# Minibinder substitutions against an actinomycete iron-sulfur cluster assembly protein

The target is an iron-sulfur cluster assembly protein from Actinomycetes, possibly just one domain of it.

Target sequence: MTDPRTVVGDTVVRGQAAAERVRSAVAAVRDPEIRVLTIEELGILRDVSAEDDGRVVVTITPTFLGCPAMDVIRADVAAAARDAGCAEVEIVTVLSPPWTTDWLSDAARAKLAAADRPSGPAGRPG

Starting minibinder: NKYRREVEKVIKDLREKFKDASEDEKLAVKIFALRLRNSSVKIKKLKKMKKFIKNAPKSMSAREVINTLYEIRSQ

This is the structural model for those sequences.
């Protein structure tokens, strides 16, 4: 049995390449409030699946319930997927399992540690 | 810079409340702090957040406190 989508040429290779481009593009979307971190680094990006018909489903989760950054993130993910050549994008926001700091990448943890270094006297309020 | 001062008051009180919490809870507080510093929250809401942090029971986890702070922000 052969997979009909395994055709020599651009269609199937472009499909997988498009999915990989979409995955890379949406993974690079930055958090609008913590701009040094991407949604992949924060663990907000949970999954990117490319369907046979070229549709992409992107699954995201908020860090905290009610965080308004998610509206911006959804719009930016949609734009990034379209710019990467997605014929159709669906963005699914899931609340279960809830986000956990365990999902932060090593890069995120390093950037967060660097951001937490207060200056001594400069950081003291009057 | 009244806005910056109010933001830092919220962050200071939140960090103090959870200074002895688990590393995961302290990391969650740091993420909230970074989000708050880079957001546009009305000073009235910042003052409500600070009041809530002071009055919140010690039994509340950092996530429960932060979720409530987002409720205050969304009002």
């Amino acid at each position: 049995m052969t997979d009909p989508r395994t055709v020599v040429g651009d269609t199937v290779v472009r499909g997988q390449a498009a999915a990989e481009r979409v995955r890379s593009a949406v993974a690079a979307v930055r958090d609008p409030e913590i701009r040094v971190l991407t949604i992949e680094e924060l663990g907000i990006l949970r999954d990117v699946s490319a369907e046979d018909d070229g549709r992409v489903v992107v699954t995201i989760t908020p860090t905290f319930l009610g965080c308004p950054a998610m509206d911006v993130i959804r719009a930016d993910v949609a734009a990034a997927a379209r710019d990467a050549g997605c014929a159709e994008v669906e963005i699914v926001t899931v609340l279960s399992p809830p986000w956990t700091t365990d999902w932060l990448s090593d890069a995120a943890r390093a950037k967060l540690a660097a951001a937490d270094r207060p200056s001594g006297p400069a950081g003291r309020p009057g | 810079n009244k806005y910056r001062r109010e933001v830092e008051k919220v962050i200071k009180d939140l960090r103090e409340k959870f200074k002895d919490a688990s590393e995961d809870e302290k990391l969650a507080v740091k993420i909230f702090a970074l989000r708050l510093r880079n957001s546009s929250v009305k000073i009235k809401k910042l003052k409500k957040m600070k009041k809530f942090i002071k009055n919140a029971p010690k039994s509340m986890s950092a996530r429960e406190v932060i979720n409530t702070l987002y409720e205050i922000r969304s009002q």

All structures here are computed, and every change in binding is a prediction rather than a measurement.

## 1. Y70W

Tyr70, in the binder's fourth helix, lies against the target's Phe64, Gly66, Cys67 and Pro68. With tryptophan there, predicted affinity decreases, so the starting design remains the incumbent, the best design so far.

Trp70 touches only Phe64. The larger indole probably cannot settle along this stretch of the target the way a single ring does.

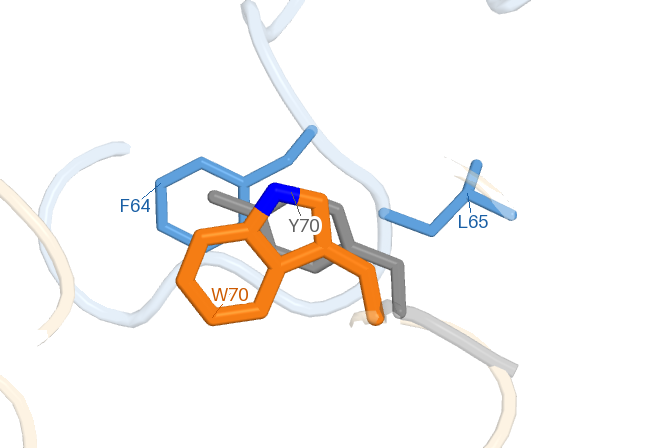
Y70W near target Phe64 and Leu65, with the old binder laid onto the new pose; the old side chain is gray, the new one orange and target residues blue. In every panel, a dashed line is a polar contact in that particular model; a bond that most other predictions lack is treated as absent in the text.

## 2. L34F

Leu34, in the binder's second helix, makes nonpolar contacts with target Ile34 and Ala115. Phenylalanine is predicted to be tolerated, without a clear gain, and the incumbent stays.

Phe34 meets the same two residues. There seems to be room for a ring, but it finds no additional partner.

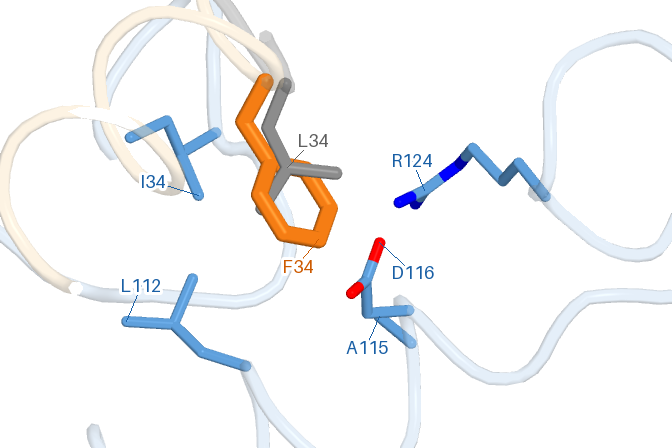
L34F with target Ile34, Leu112, Ala115 and Asp116.

## 3. R35S + N67T

Binder Arg35, in helix 2, forms salt bridges with target Asp31 and Glu33, hydrogen-bonds to Thr63 and rests against Glu33, Ile34 and Cys67. Binder Asn67, in helix 4, touches target Leu65 and hydrogen-bonds to its backbone. Replacing both leaves predicted binding about the same, and neither substitution is kept.

Ser35 hydrogen-bonds to Glu33 and touches Ile34, while Thr67 stays against Leu65 without the hydrogen bond. A small polar residue may be an adequate partner for the acidic loop, although one substitution could be masking the other.

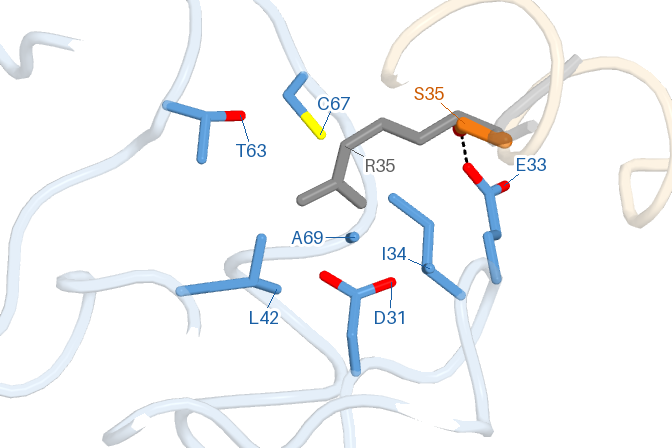
R35S with target Asp31, Glu33, Ile34, Thr63 and Cys67.

## 4. R15K + R35H

Arg15, in the binder's first helix, pairs with target Asp116, and Arg35 bridges target Asp31 and Glu33. This variant is a poorer predicted binder than the incumbent and is dropped.

Lys15 preserves its salt bridge. His35 hydrogen-bonds to Asp31 and touches Glu33 and Ile34, but forms no salt bridges. Elsewhere, binder Leu27 gains target Leu112, while binder Tyr70 loses Gly66 and Pro68. The serine variant also lacked those salt bridges, so the disturbance at Tyr70 may matter more. Neither substitution can be blamed separately.

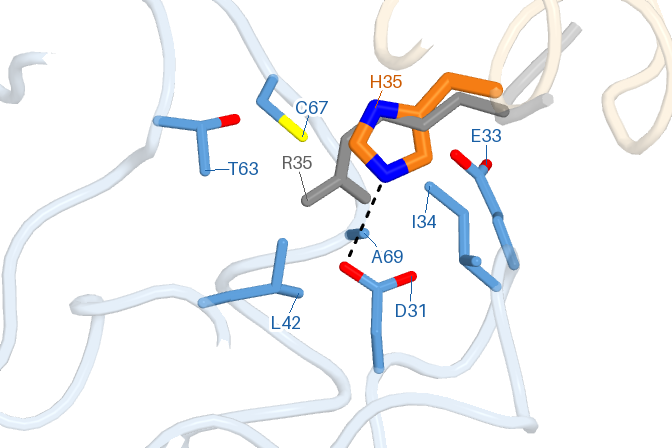
R35H with target Asp31, Glu33, Ile34, Thr63 and Cys67.

## 5. R73A

Arg73, near the end of binder helix 4, forms a salt bridge with target Glu33 and touches Pro68. Trimming it to alanine is predicted to improve binding, and this design becomes the incumbent.

Ala73 has no lasting contact with the target, so the contacts do not explain the gain. Perhaps a second flexible arginine adds little when Arg35 already engages Glu33.

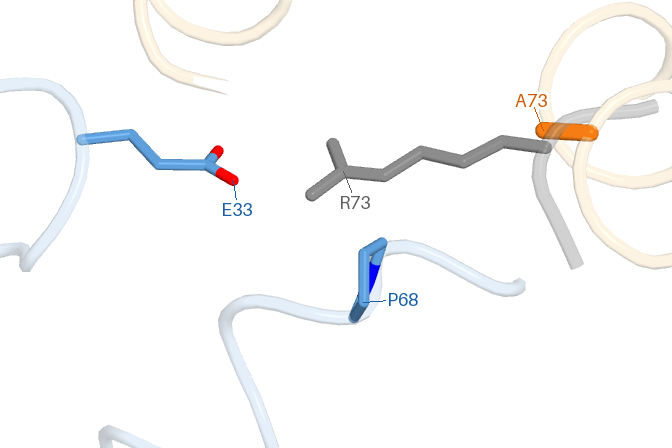
R73A with target Glu33 and Pro68.

## 6. N38I

Asn38, in binder helix 2, sits against target Glu33 and hydrogen-bonds to its backbone. Predicted affinity decreases sharply with isoleucine, which is rejected.

Ile38 still touches Glu33, but its hydrocarbon side chain cannot hydrogen-bond. The likely cost is a polar backbone group left covered and without its partner.

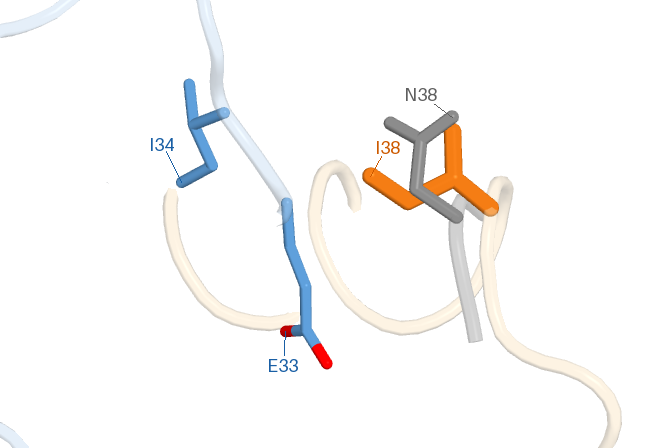
N38I with target Glu33 and Ile34.

## 7. N67S

Here binder Asn67, which touches target Leu65 and bonds to its backbone, changes alone. Serine is predicted to impair binding, so the incumbent keeps asparagine.

Ser67 retains both interactions, leaving no obvious cause for the decline. The shorter side chain may cover less surface, but evidently the hydrogen bond alone does not decide the result.

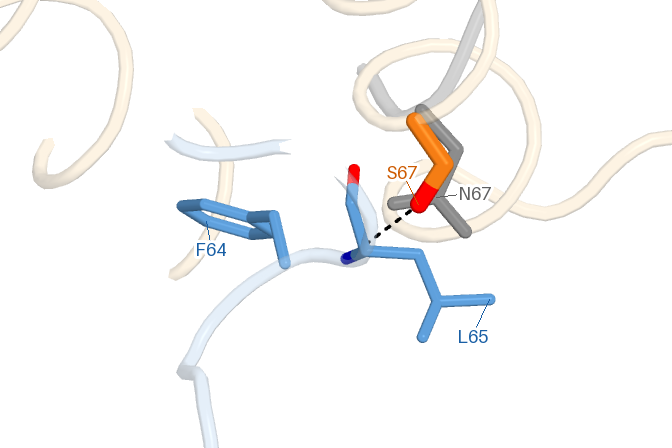
N67S with target Phe64 and Leu65.

## 8. R15E + N67E

Two glutamates enter the binder, replacing Arg15, the partner of target Asp116, and Asn67, the partner of the Leu65 backbone. Together they are predicted to stabilize the complex. Both are carried forward with R73A in the new incumbent.

Glu15 makes no steady contact with the target. Glu67 keeps the Leu65 contact and backbone hydrogen bond and also reaches Phe64, while binder Ile31 loses touch with Phe64. The longer reach at 67 is a plausible benefit, as is reducing the binder's considerable positive charge, but this round cannot divide the credit.

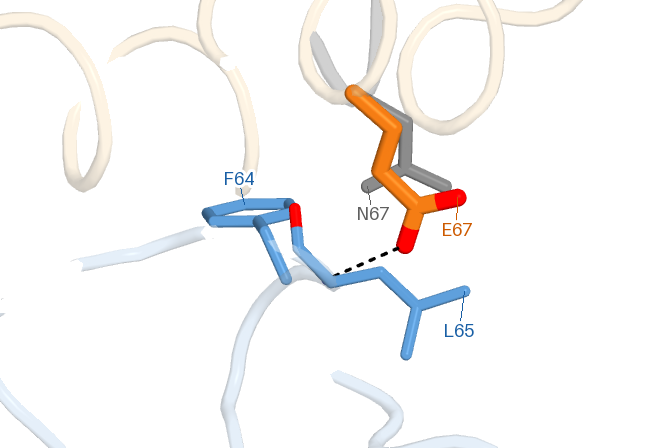
N67E with target Phe64 and Leu65.

## 9. Y70F

This substitution removes just the hydroxyl from binder Tyr70, whose side chain spans target Phe64, Gly66, Cys67 and Pro68. The result is a poorer predicted binder, and tyrosine stays.

Phe70 touches all four residues, and binder Ile31 even regains Phe64, so the contacts offer no explanation. The hydroxyl may suit a partly polar environment despite having no identified hydrogen-bond partner on the target.

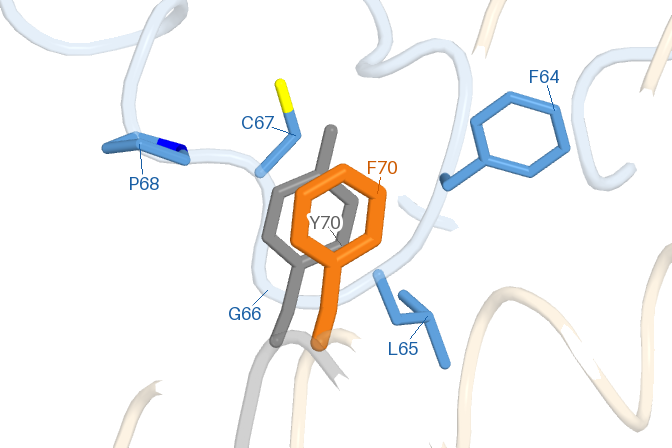
Y70F with target Phe64, Gly66, Cys67 and Pro68.

## 10. N38D

Binder Asn38, hydrogen-bonded to the backbone of target Glu33, becomes the similarly shaped aspartate. The change is predicted to be very damaging and is discarded.

Asp38 remains against Glu33 without the hydrogen bond, and binder Arg35 loses its bond to target Thr63. Like isoleucine, aspartate lacks the amide NH2, which suggests that this site needs a hydrogen-bond donor. A negative charge beside Glu33 probably adds to the cost.

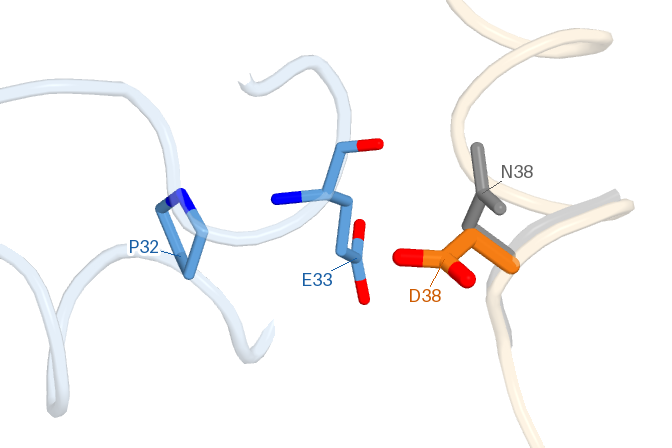
N38D with target Pro32 and Glu33.

## 11. A28G + Y70R

Ala28 in binder helix 2 and Tyr70 in helix 4 both touch target Phe64, with Tyr70 continuing along Gly66, Cys67 and Pro68. The pair of substitutions is predicted to destabilize the complex severely, and the incumbent is unchanged.

Gly28 only grazes Phe64 and Thr101. Arg70 gives up the ring's contacts for a salt bridge with Glu33, and binder Asp24 gains a contact with Thr101. Uncovering Phe64 from two sides is a likely cause, and glycine may also weaken the helix, though the effects are not separated.

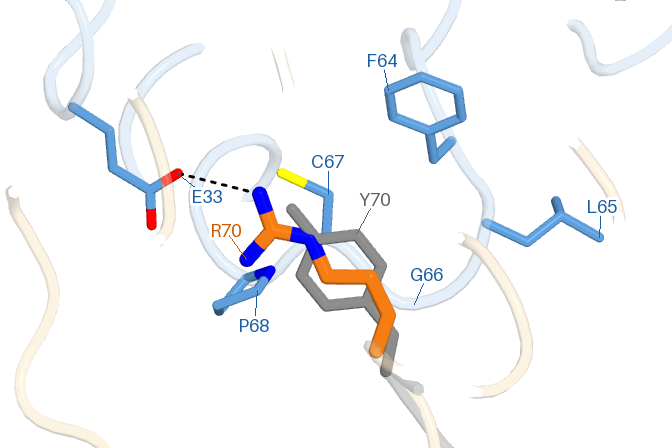
Y70R with target Glu33, Phe64, Gly66, Cys67 and Pro68.

## 12. R35L

Leucine replaces binder Arg35, which engages target Asp31, Glu33, Ile34 and Cys67. Predicted affinity decreases steeply, so arginine is retained.

The variant cannot be placed on the target with confidence, and its contacts are unknown. Serine and histidine each offered a hydrogen bond to one of the acidic residues, which leucine cannot do. That suggests polarity matters here, even if arginine itself is not indispensable.

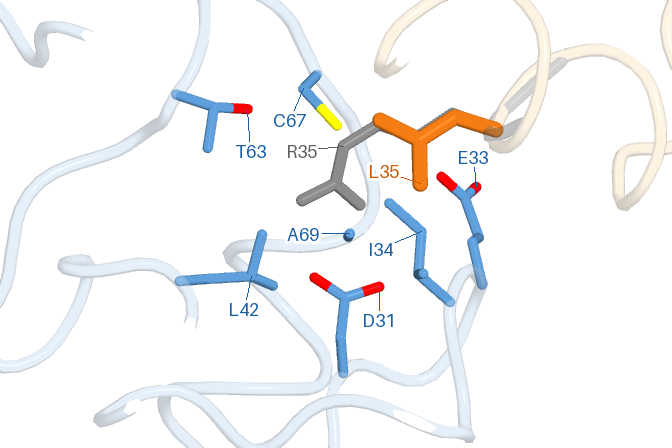
R35L laid onto the earlier design's pose, with target Asp31, Glu33, Ile34 and Cys67.

## 13. K45A

Lys45, in the binder's third helix, has no persistent contact with the target. Alanine is predicted to be neutral for binding and is not adopted.

Ala45 makes no steady contact either, as fits a position outside the interface. Removing this one positive charge brings no evident benefit.

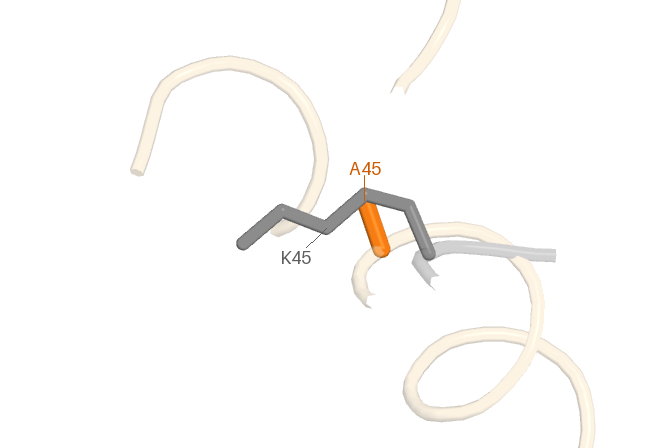
K45A, with no target residue close enough to be drawn.

## 14. I31M + L34R

In binder helix 2, Ile31 nestles among target Trp99, Leu104 and Leu112, and Leu34 touches target Ile34. Changing both gives a much poorer predicted binder, and neither substitution survives.

Met31 keeps Trp99 and Leu112 but trades Leu104 for Ile34 and Thr63. Arg34 touches Ile34, Leu112 and Asp116 and hydrogen-bonds to the backbones of Lys111 and Ala114. Meanwhile, binder Asp24 gains a salt bridge with target Arg109, binder Leu27 loses Thr101, and binder Lys30 loses its contact and salt bridge with Asp116.

The new interactions apparently fail to pay for the rearrangement. A charge among nonpolar residues could be responsible, but so could methionine's different shape.

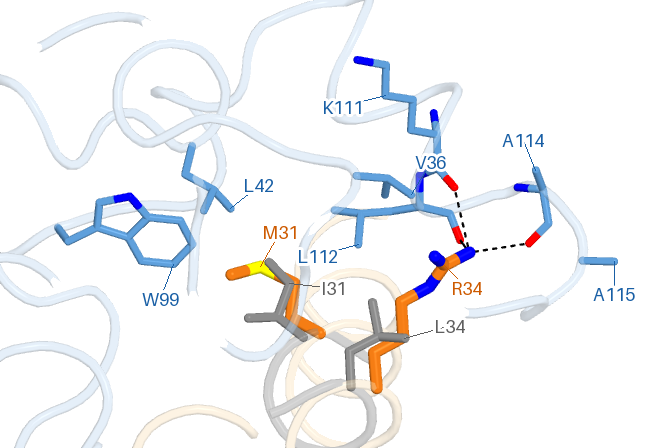
I31M + L34R with target Trp99, Lys111, Leu112, Ala114 and Ala115.

## 15. E67Y

Binder Glu67 lies against target Phe64 and Leu65 and hydrogen-bonds to the Leu65 backbone. Tyrosine is predicted to impair binding greatly, so glutamate remains.

Tyr67 keeps only the Leu65 contact. Binder Ile31, Phe32 and Arg35 all pick up contacts with Phe64, hinting that this part of the interface shifts. The bulky ring probably fits poorly, since the much smaller threonine also lacked the hydrogen bond yet was predicted to be tolerated alongside R35S.

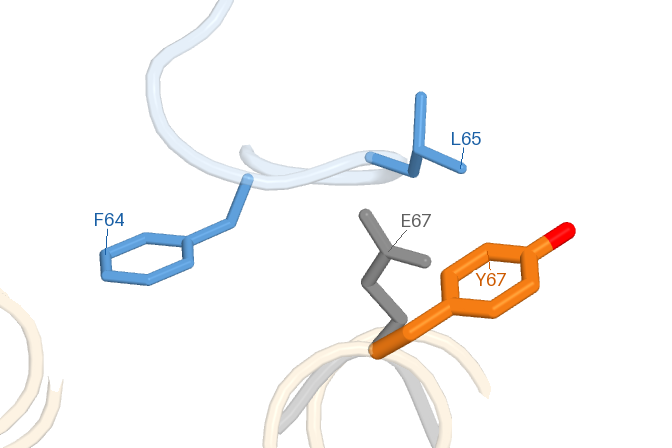
E67Y with target Phe64 and Leu65.

## 16. L27T + R35L

Leu27, in binder helix 2, touches target Thr101 and Leu104, while Arg35 pairs with target Asp31 and Glu33. The combination is predicted to be highly damaging, and the incumbent stands.

No reliable arrangement of the complex emerges. R35L did the same alone, so it is enough to account for the outcome, and little can be concluded about threonine at 27.

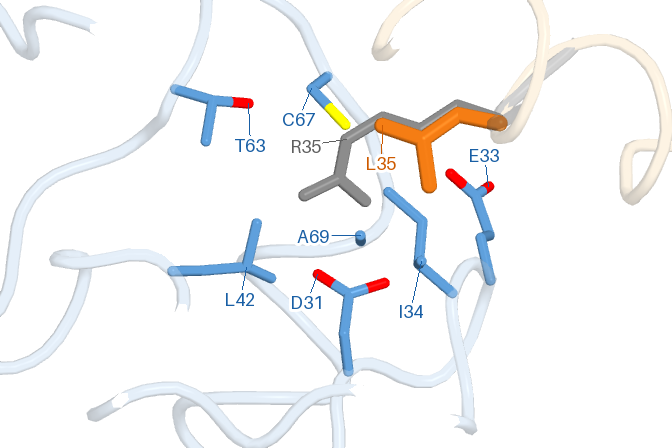
R35L from the double variant, laid onto the earlier design's pose, with target Asp31, Glu33, Ile34 and Cys67.

## 17. A28M

Binder Ala28 touches only target Phe64. With methionine in its place, predicted affinity increases, and the variant takes over as the incumbent.

Met28 keeps Phe64 and extends to Trp99 and Thr101. Its flexible, nonpolar side chain probably fills space beside the two aromatic rings that alanine leaves empty. The reduced contact of glycine in round 11 fits this reading, although that variant also changed Tyr70.

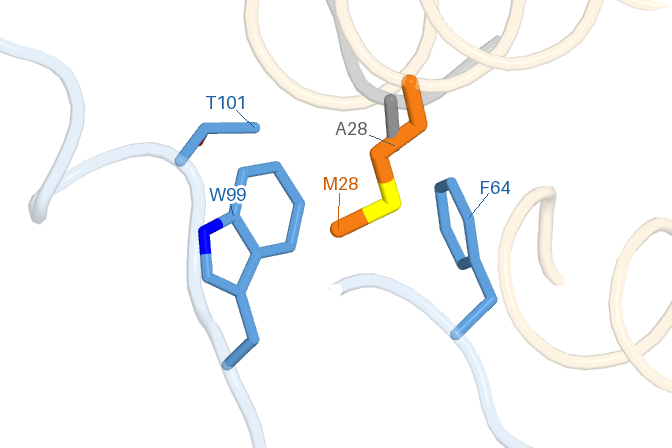
A28M with target Phe64, Trp99 and Thr101.

## 18. Y70H

Histidine replaces binder Tyr70 over target Phe64, Gly66, Cys67 and Pro68. It is predicted to destabilize the complex relative to the incumbent and is not kept.

His70 touches the first three and hydrogen-bonds to the backbones of Leu65 and Cys67, but misses Pro68. Together with the tryptophan and phenylalanine results, this suggests that the site prefers tyrosine's particular combination of ring size and polar tip.

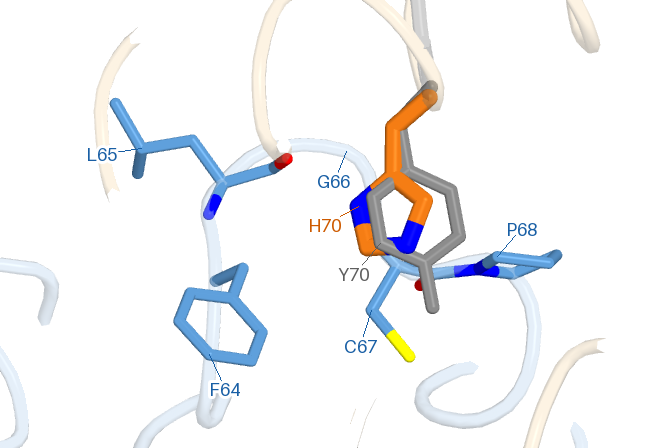
Y70H with target Phe64, Leu65, Gly66, Cys67 and Pro68.

## The resulting design

The best design overall comes from round 17 and carries R15E + A28M + N67E + R73A. It is a far better predicted binder than the starting design, and its interface is modelled with confidence.

Final sequence: NKYRREVEKVIKDLEEKFKDASEDEKLMVKIFALRLRNSSVKIKKLKKMKKFIKNAPKSMSAREVIETLYEIASQ

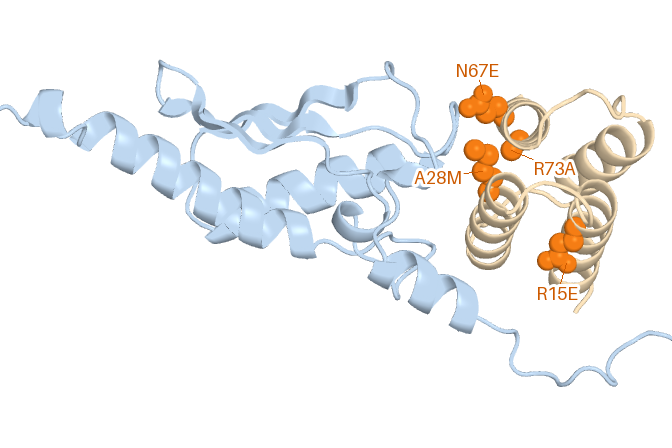
The whole final complex, with the target pale blue, the binder pale orange and side chains that differ from the start as orange spheres.

## What the predictions favor for this target

Binder helices 2 and 4 carry the interface. The predictions favor nonpolar side chains over target Phe64, Trp99, Leu104 and Leu112, supplied by binder Leu27, Met28, Ile31 and Ile66. Methionine is preferred to alanine at 28. Position 34 accepts leucine or phenylalanine, whereas arginine there, combined with Met31, is strongly disfavored.

At the target's acidic loop, the predictions favor asparagine at binder position 38 to bond with the Glu33 backbone, and a polar side chain at 35, where arginine is the best-supported choice. Avoid leucine at 35 and isoleucine or aspartate at 38.

Along target Phe64 to Pro68, the favored binder residues are tyrosine at 70 and glutamate at 67, the latter introduced together with Glu15. Avoid other rings at 70 and serine or tyrosine at 67. Binder Asp24, Lys30 and Arg63 add hydrogen bonds to target Thr101 and the backbones of Leu112 and Trp99, respectively, but these positions are untested. Peripheral salt bridges need not be preserved for their own sake: the best predicted binder does without those made by binder Arg15 and Arg73.